The starting design was a 126-residue nanobody set against a carrier domain-containing protein from Pseudonocardiaceae.

Target: MAAPTRDEVFAVLKEQVLAVAPDLDPVAVVPGASMAELGVDSLDRVDVVVAAVEALGVDAPLHGLGRAANLGELTELLRAGVAP

Starting design: QVQLQESGGGLVQAGGSLRLSCAASERLPYNSISGWFRQGPGKEREFAAAILPLIDETYYADSVKGRFTISRDNDKNTVYLQMNSLKPDDTAVYYCAAGRVKGGGTVDSESEYDYWGQGTQVTVSS

Co-folded model of the target and the binder:
């Protein structure tokens, strides 16, 4: 199975953000935005990350993902954890 | 099933420091929340601090902010509470708590935590 592209990983992440924040304008969910700036509460941010990890099949220790400054950086961290 | 065991409590003079530890009997899930609550004499148990390791966030009650620091050592399944600049009002039984994040809740709600330790006494003398 081929490794996902950056765009594919971001699309999964964006889908999960919109799932926890359905009133959010999809145009605002861009790589430069952070979930906190978009108004996603702390426990919902955990839910977003968990759902993305499960959908992508991330196979790595997953502490410290909050160090990503924005969704684009989070995308790269998640992508790096997907087993080839 | 998860058993939590606190340690590090004791008697300390005002202005002093203590470090509490909470060992979990097994590895907590990556989407866990860990926290500390405390119950002073004649008072209701209250939130002190929490950590969400997945997103690297920590939370503190206003009464302890700037003096207490929560941290986690994933290799040891252990959560810590560093307590500096202790005051007599910090005298309490300190409880470690942990749970799986459920969404829609708040970190300072006891209902967010599924497992609780037996508590460790901290006494701050003037």

Numbering runs sequentially along each chain, not by an antibody scheme. All structures and outcomes here are a structural model's predictions, plausible but unverified by experiment.

The nanobody sat on a largely hydrophobic target helix and the stretch from L62 to G66. In CDR1, Y30 and N31 lay against target V50, with Y30 also reaching L62. In CDR2, L52 and I55 rested on target V46, and L54 on V49 and L62. The P53 and L54 backbones hydrogen-bonded to those of target G64 and L65, respectively. D56 lay against target G64 and G66, E57 formed a salt bridge with R45, and Y59 rested on S42. CDR3 gathered V101, V107 and E112 around target L43.

## Y59F and E112Q

Y59F removed the hydroxyl from the ring on target S42, and E112Q neutralized the glutamate against target L43. Predicted affinity turned out higher, and this became the working design. F59 stayed on S42, while Q112 only grazed L43. Shedding a charge beside a leucine may have helped, but the edits were not separated.

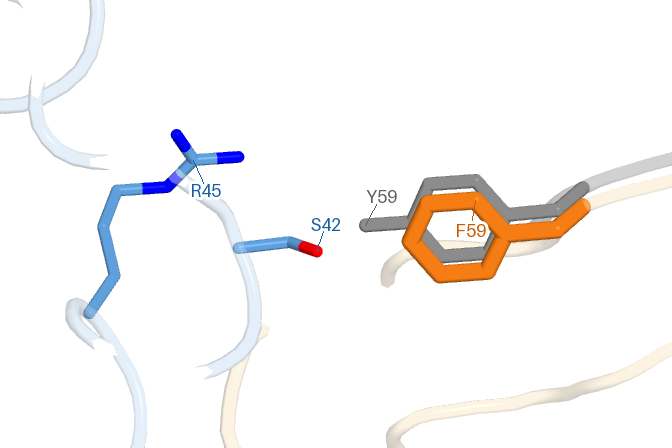
Y59F beside target S42 and R45, with the old side chain gray, the new one orange and target residues blue, as in all close-ups. Each close-up shows one of several predicted models, with close polar atoms joined by dashes; only those that persist from model to model count as bonds in the text.

## D56G and K102S

In the working design, D56 lay against target G66 and hydrogen-bonded to its backbone, while K102 in CDR3 brushed target L43. The D56G/K102S variant was predicted to bind less favorably than the working design. G56 kept no steady contact, L54 came off target L65, and S102 skimmed L43 and D47. Removing the side chain at 56 probably loosened this edge.

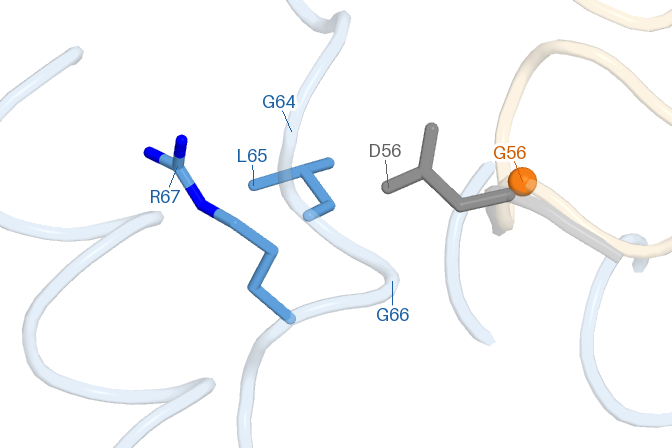
D56G beside target G64 through R67.

## I55Y and D56E

I55Y enlarged the residue on target S42 and V46, and D56E lengthened the one bonded to G66. Predicted affinity stood below the working design's. Y55 spread over target R45, V46, V49, L65 and G66 and hydrogen-bonded to the R45 backbone. L54 reached target V46, and the G103 and G104 backbones bonded to target D47 and D44. E56, however, lost steady contact, perhaps being too long, and that may have outweighed the broader interface.

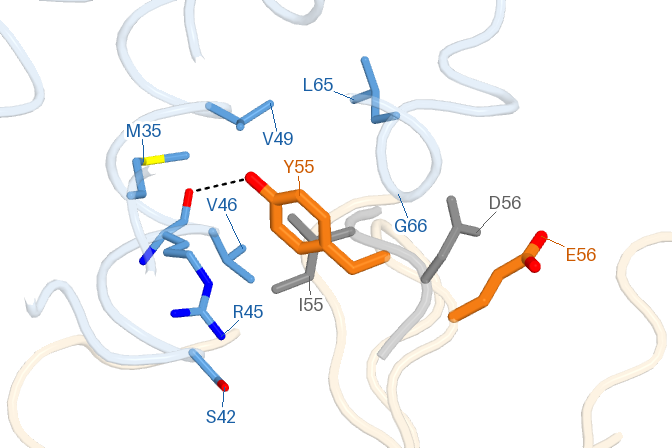
I55Y and D56E with target S42, R45, V46, V49, L65 and G66.

## F59L and G103D

F59L replaced the ring on target S42, and G103D altered a CDR3 glycine grazing target D44 and D47. Modelled binding strength persisted at about the same level, and the working design stayed. L59 only skimmed S42, suggesting the ring was dispensable. D103 brought a like charge near D47 at no evident net cost, perhaps because this margin was exposed to solvent.

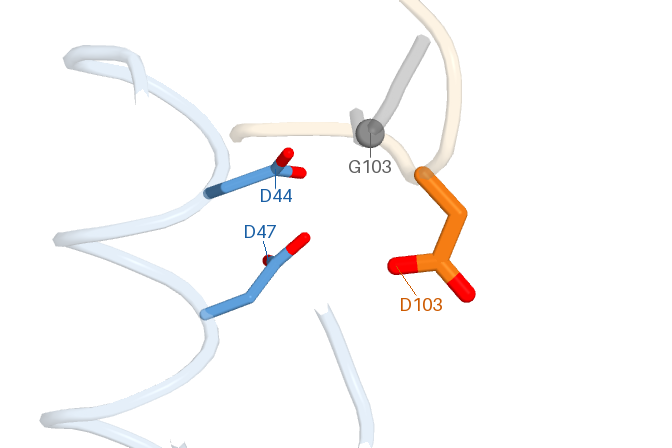
G103D near target D44 and D47.

## N31K and L54N

N31K changed the residue on target V50, and L54N the leucine nestled among target V49, L62 and L65. Predicted engagement faded sharply. The nanobody could not be placed reliably, leaving no contacts to interpret. Putting a charge and a polar amide against hydrophobic surface was a plausible cause, though either might have sufficed.

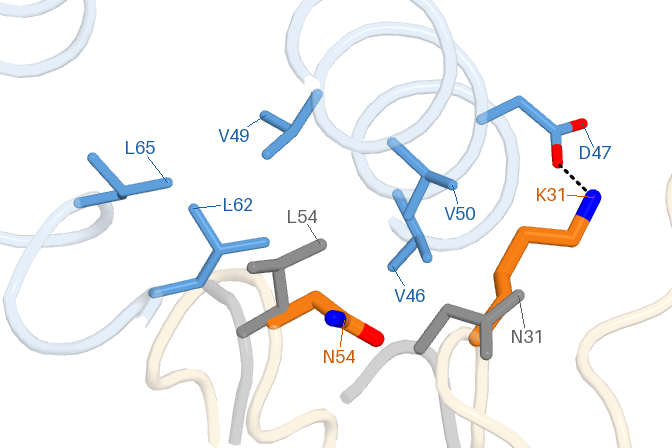
L54N and N31K with target V46, V49, V50, L62 and L65.

## Y30V and V107L

Y30V shortened the residue spanning target V50 and L62, and V107L lengthened one resting on L43. Computed affinity turned out lower. V30 had no steady partner, and L107 barely met L43. I55 gained contact with target R45, but D56 lost its hydrogen bond to G66. Valine probably lacked the ring's reach, while leucine at 107 added bulk without better packing.

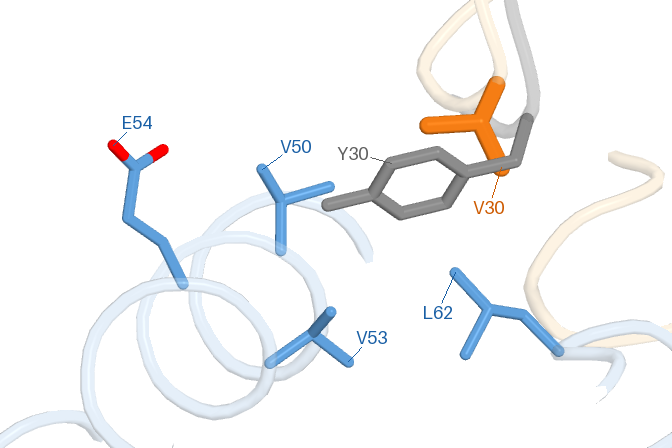
Y30V with target V50, V53, E54 and L62.

## N31A and V101Y

N31A trimmed the side chain on target V50, and V101Y enlarged the one against L43 and V46. In simulations, this variant was predicted to bind far less favorably than the working design and had no dependable pose. Tyrosine may have overfilled a valine-sized space, although losing N31 could also have been responsible.

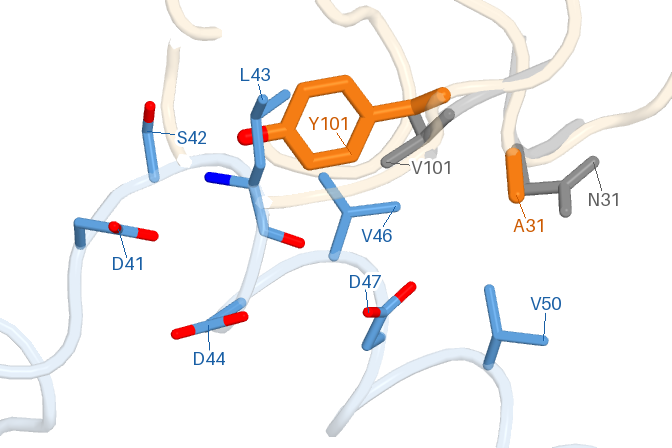
V101Y and N31A, overlaid on the earlier design's pose, with target L43, V46, D47 and V50.

## Y30F and I55V

Y30F removed the hydroxyl from the ring on target V50 and L62, and I55V shortened the residue on S42 and V46. Predicted affinity stood below the working design's. F30 kept its partners and added target V53. V55 held V46 but traded S42 for R45, and D56 lost its hydrogen bond to G66. A small CDR2 shift may have contributed, but neither edit was isolated.

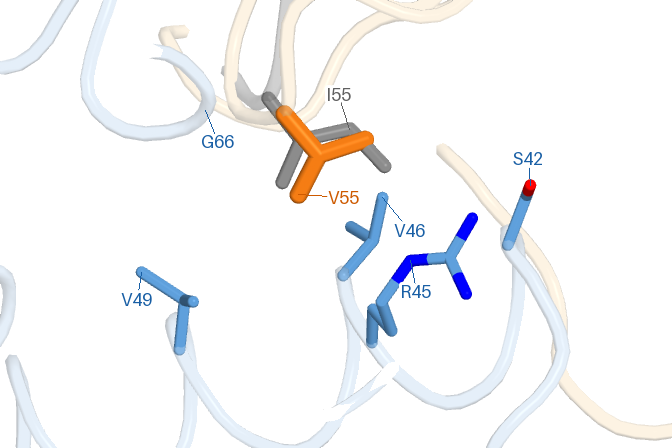
I55V with target S42, R45, V46, V49 and G66.

## E57Y and G105T

E57Y replaced the salt-bridge partner of target R45, and G105T added a side chain where CDR3 brushed target L43. Modelled binding strength shrank greatly. The nanobody took a different pose, with Y57 on target V46 and T105 grazing D47. The lost charge pair, the bulky ring or a stiffer CDR3 could each have displaced it.

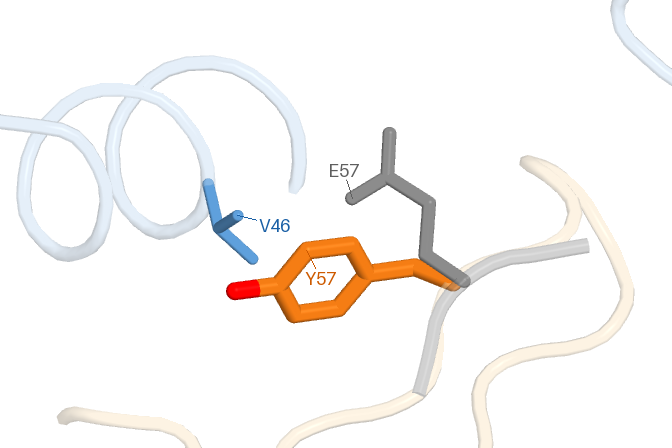
E57Y beside target V46, with the old binder overlaid on the variant's pose.

## Y30F and G105A

Y30F, at the ring on target V50 and L62, was now paired with G105A, at the glycine skimming L43. Engagement likely faded in the model. F30 again added target V53, and A105 still only skimmed L43, so the contacts did not explain the decline. Two setbacks with Y30F hinted that the hydroxyl mattered, though the companion edits could have accounted for both.

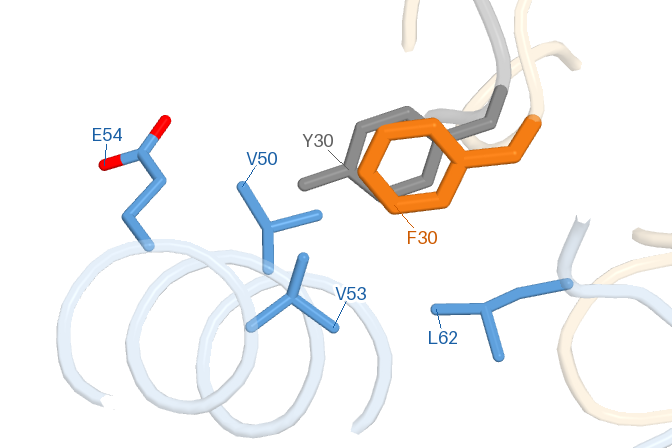
Y30F with target V50, V53, E54 and L62.

## K102M and T106I

K102M and T106I made two CDR3 residues more hydrophobic, both in glancing contact with target L43. Predicted affinity turned out lower. M102 made no steady contact, and I106 remained marginal. Neither gained packing, but the contacts offered no clear cause for the drop.

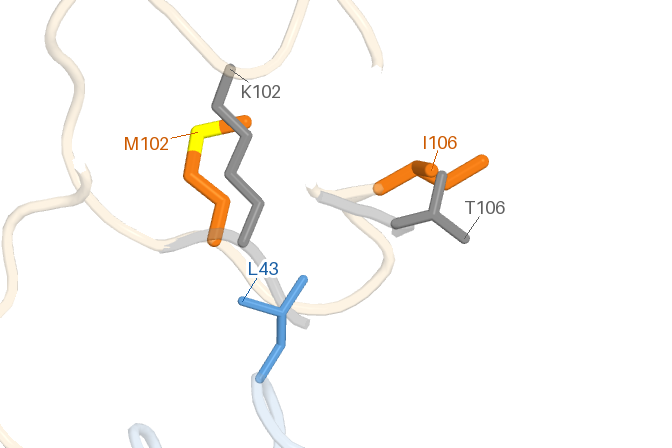
K102M and T106I near target L43.

## L52I and F59Y

L52I reshaped the residue lying across target S42, L43 and V46, and F59Y restored the original tyrosine on S42. From simulations of the complex, the variant was expected to bind less favorably than the working design. Y59 stayed on S42 and hydrogen-bonded to it, but I52 retained only V46. Branching nearer the backbone probably cost position 52 its reach along the helix, though the tyrosine may have shared responsibility.

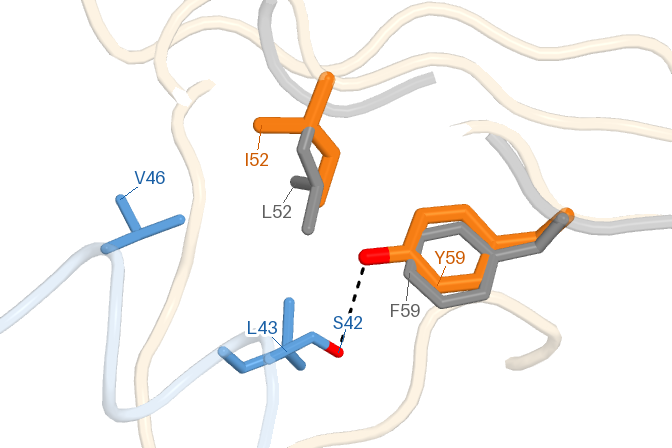
L52I and F59Y with target S42, L43 and V46.

## L54S and F59W

L54S cut back the leucine among target V49, L62 and L65, and F59W enlarged the ring on S42. Computed affinity stood far below the working design's, and no reliable placement emerged. As with asparagine, a polar residue at 54 probably left the hydrophobic patch poorly filled, although tryptophan may also have crowded S42.

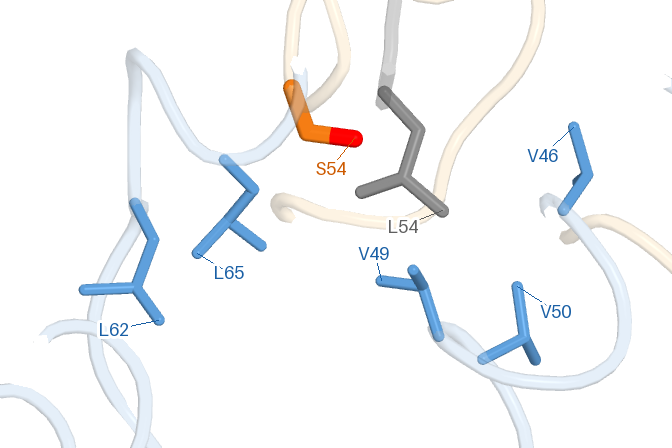
L54S with target V46, V49, V50, L62 and L65.

## Y30V and G103Y

Y30V removed the ring on target V50 and L62, while G103Y put one at the glycine near D44 and D47. Predicted binding strength shrank drastically, and the pose was uncertain. The earlier Y30V variant had suffered less, so tyrosine at 103 may have added a steric problem.

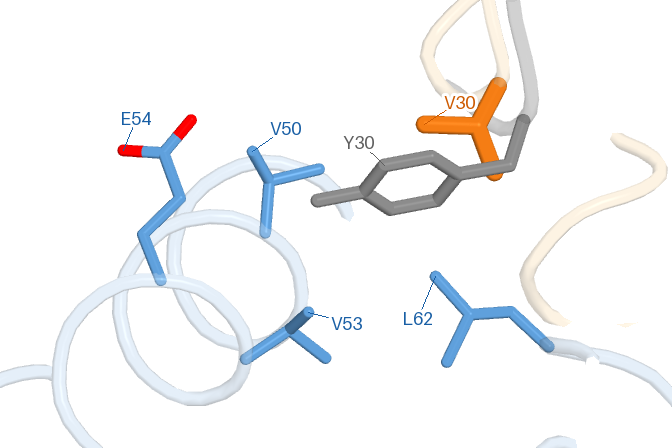
Y30V with target V50, V53, E54 and L62.

## D56N and F59Q

D56N neutralized the aspartate bonded to target G66, and F59Q replaced the ring on S42 with an amide. Engagement likely intensified in the model, and this became the working design. Q59 hydrogen-bonded to S42. N56 stayed against G66 without the side-chain hydrogen bond, while L54 left target L65 and bonded to G66 backbone to backbone. I55 gained target R45.

Unlike glycine or glutamate, asparagine preserved aspartate's shape, which probably suited this edge, and glutamine offered serine a flexible polar partner. Neither edit could be credited alone.

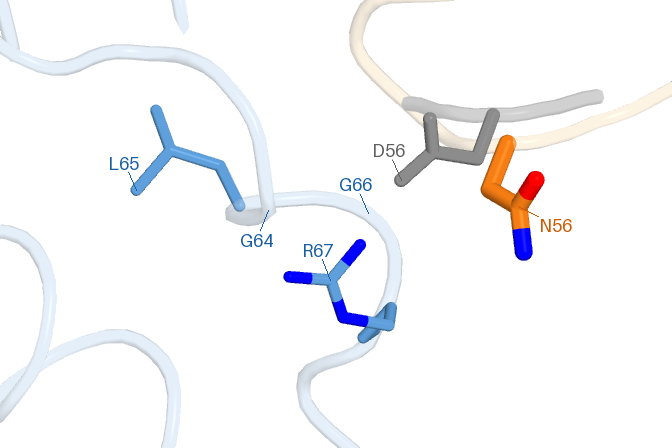
D56N beside target G64 through R67.

## G99A and E110L

G99A and E110L altered CDR3 residues with no steady target contact. Predicted affinity turned out essentially unchanged, and neither edit was kept. Both new residues also lacked steady contacts, which probably explained the indifference.

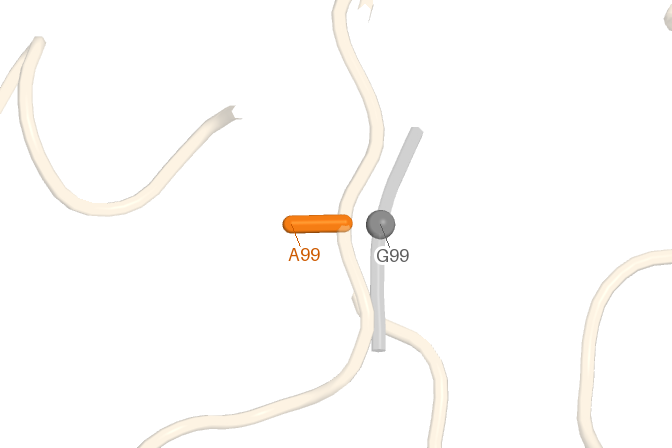
G99A, with no target residue close enough to draw.

## E57S and K102L

E57S removed the charge paired with target R45, and K102L replaced the lysine brushing L43. The variant was predicted to bind about as favorably as the working design, which was retained. S57 only grazed target S42 and R45, and L102 grazed D47. The salt bridge thus appeared dispensable here, suggesting that the earlier E57Y/G105T setback involved more than its loss.

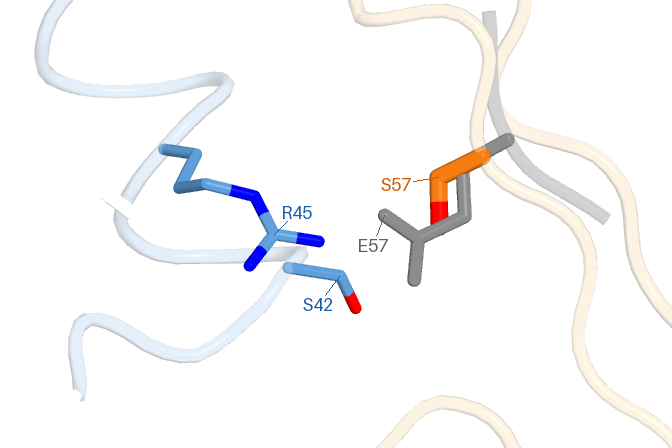
E57S with target S42 and R45.

## What the predictions favor

The best design carried D56N, Y59Q (by way of phenylalanine) and E112Q. It was predicted to bind far better than the start, with moderate confidence in its interface.

Final design: QVQLQESGGGLVQAGGSLRLSCAASERLPYNSISGWFRQGPGKEREFAAAILPLINETQYADSVKGRFTISRDNDKNTVYLQMNSLKPDDTAVYYCAAGRVKGGGTVDSESQYDYWGQGTQVTVSS

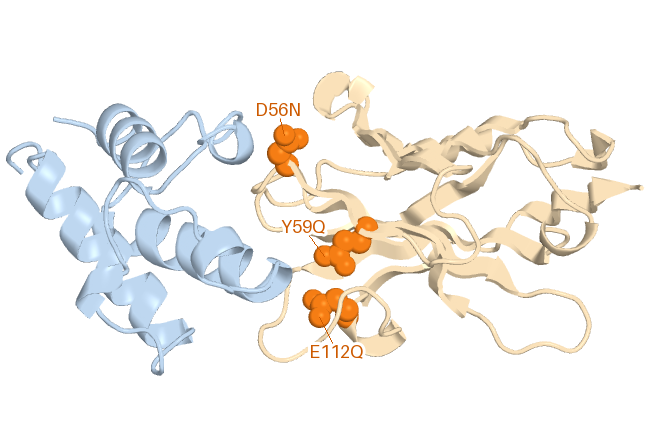
The final complex, with the target pale blue, the binder pale orange and side chains differing from the start as orange spheres.

Because edits came in pairs, preferences at single positions remain inferences. The predictions favor a closely fitted hydrophobic center: leucine at binder 54 on target V49, leucine at 52 and isoleucine at 55 along S42 to V46, and valines at 101 and 107 on L43. Tyrosine at 30 and asparagine at 31 are favored over target V50.

Around that center, they favor neutral amides: asparagine at 56 against target G66, glutamine at 59 bonding to S42, and glutamine at 112. Position 57 appears to accept glutamate or serine beside target R45.

They disfavor polar residues at binder 54, losing the ring at 30, removing or lengthening the side chain at 56, and bulky aromatics at 55, 57, 59 (tryptophan), 101 or 103. Extra hydrophobicity on the fringe of CDR3 brought no predicted gain, and additional contacts did not reliably mean better predicted binding.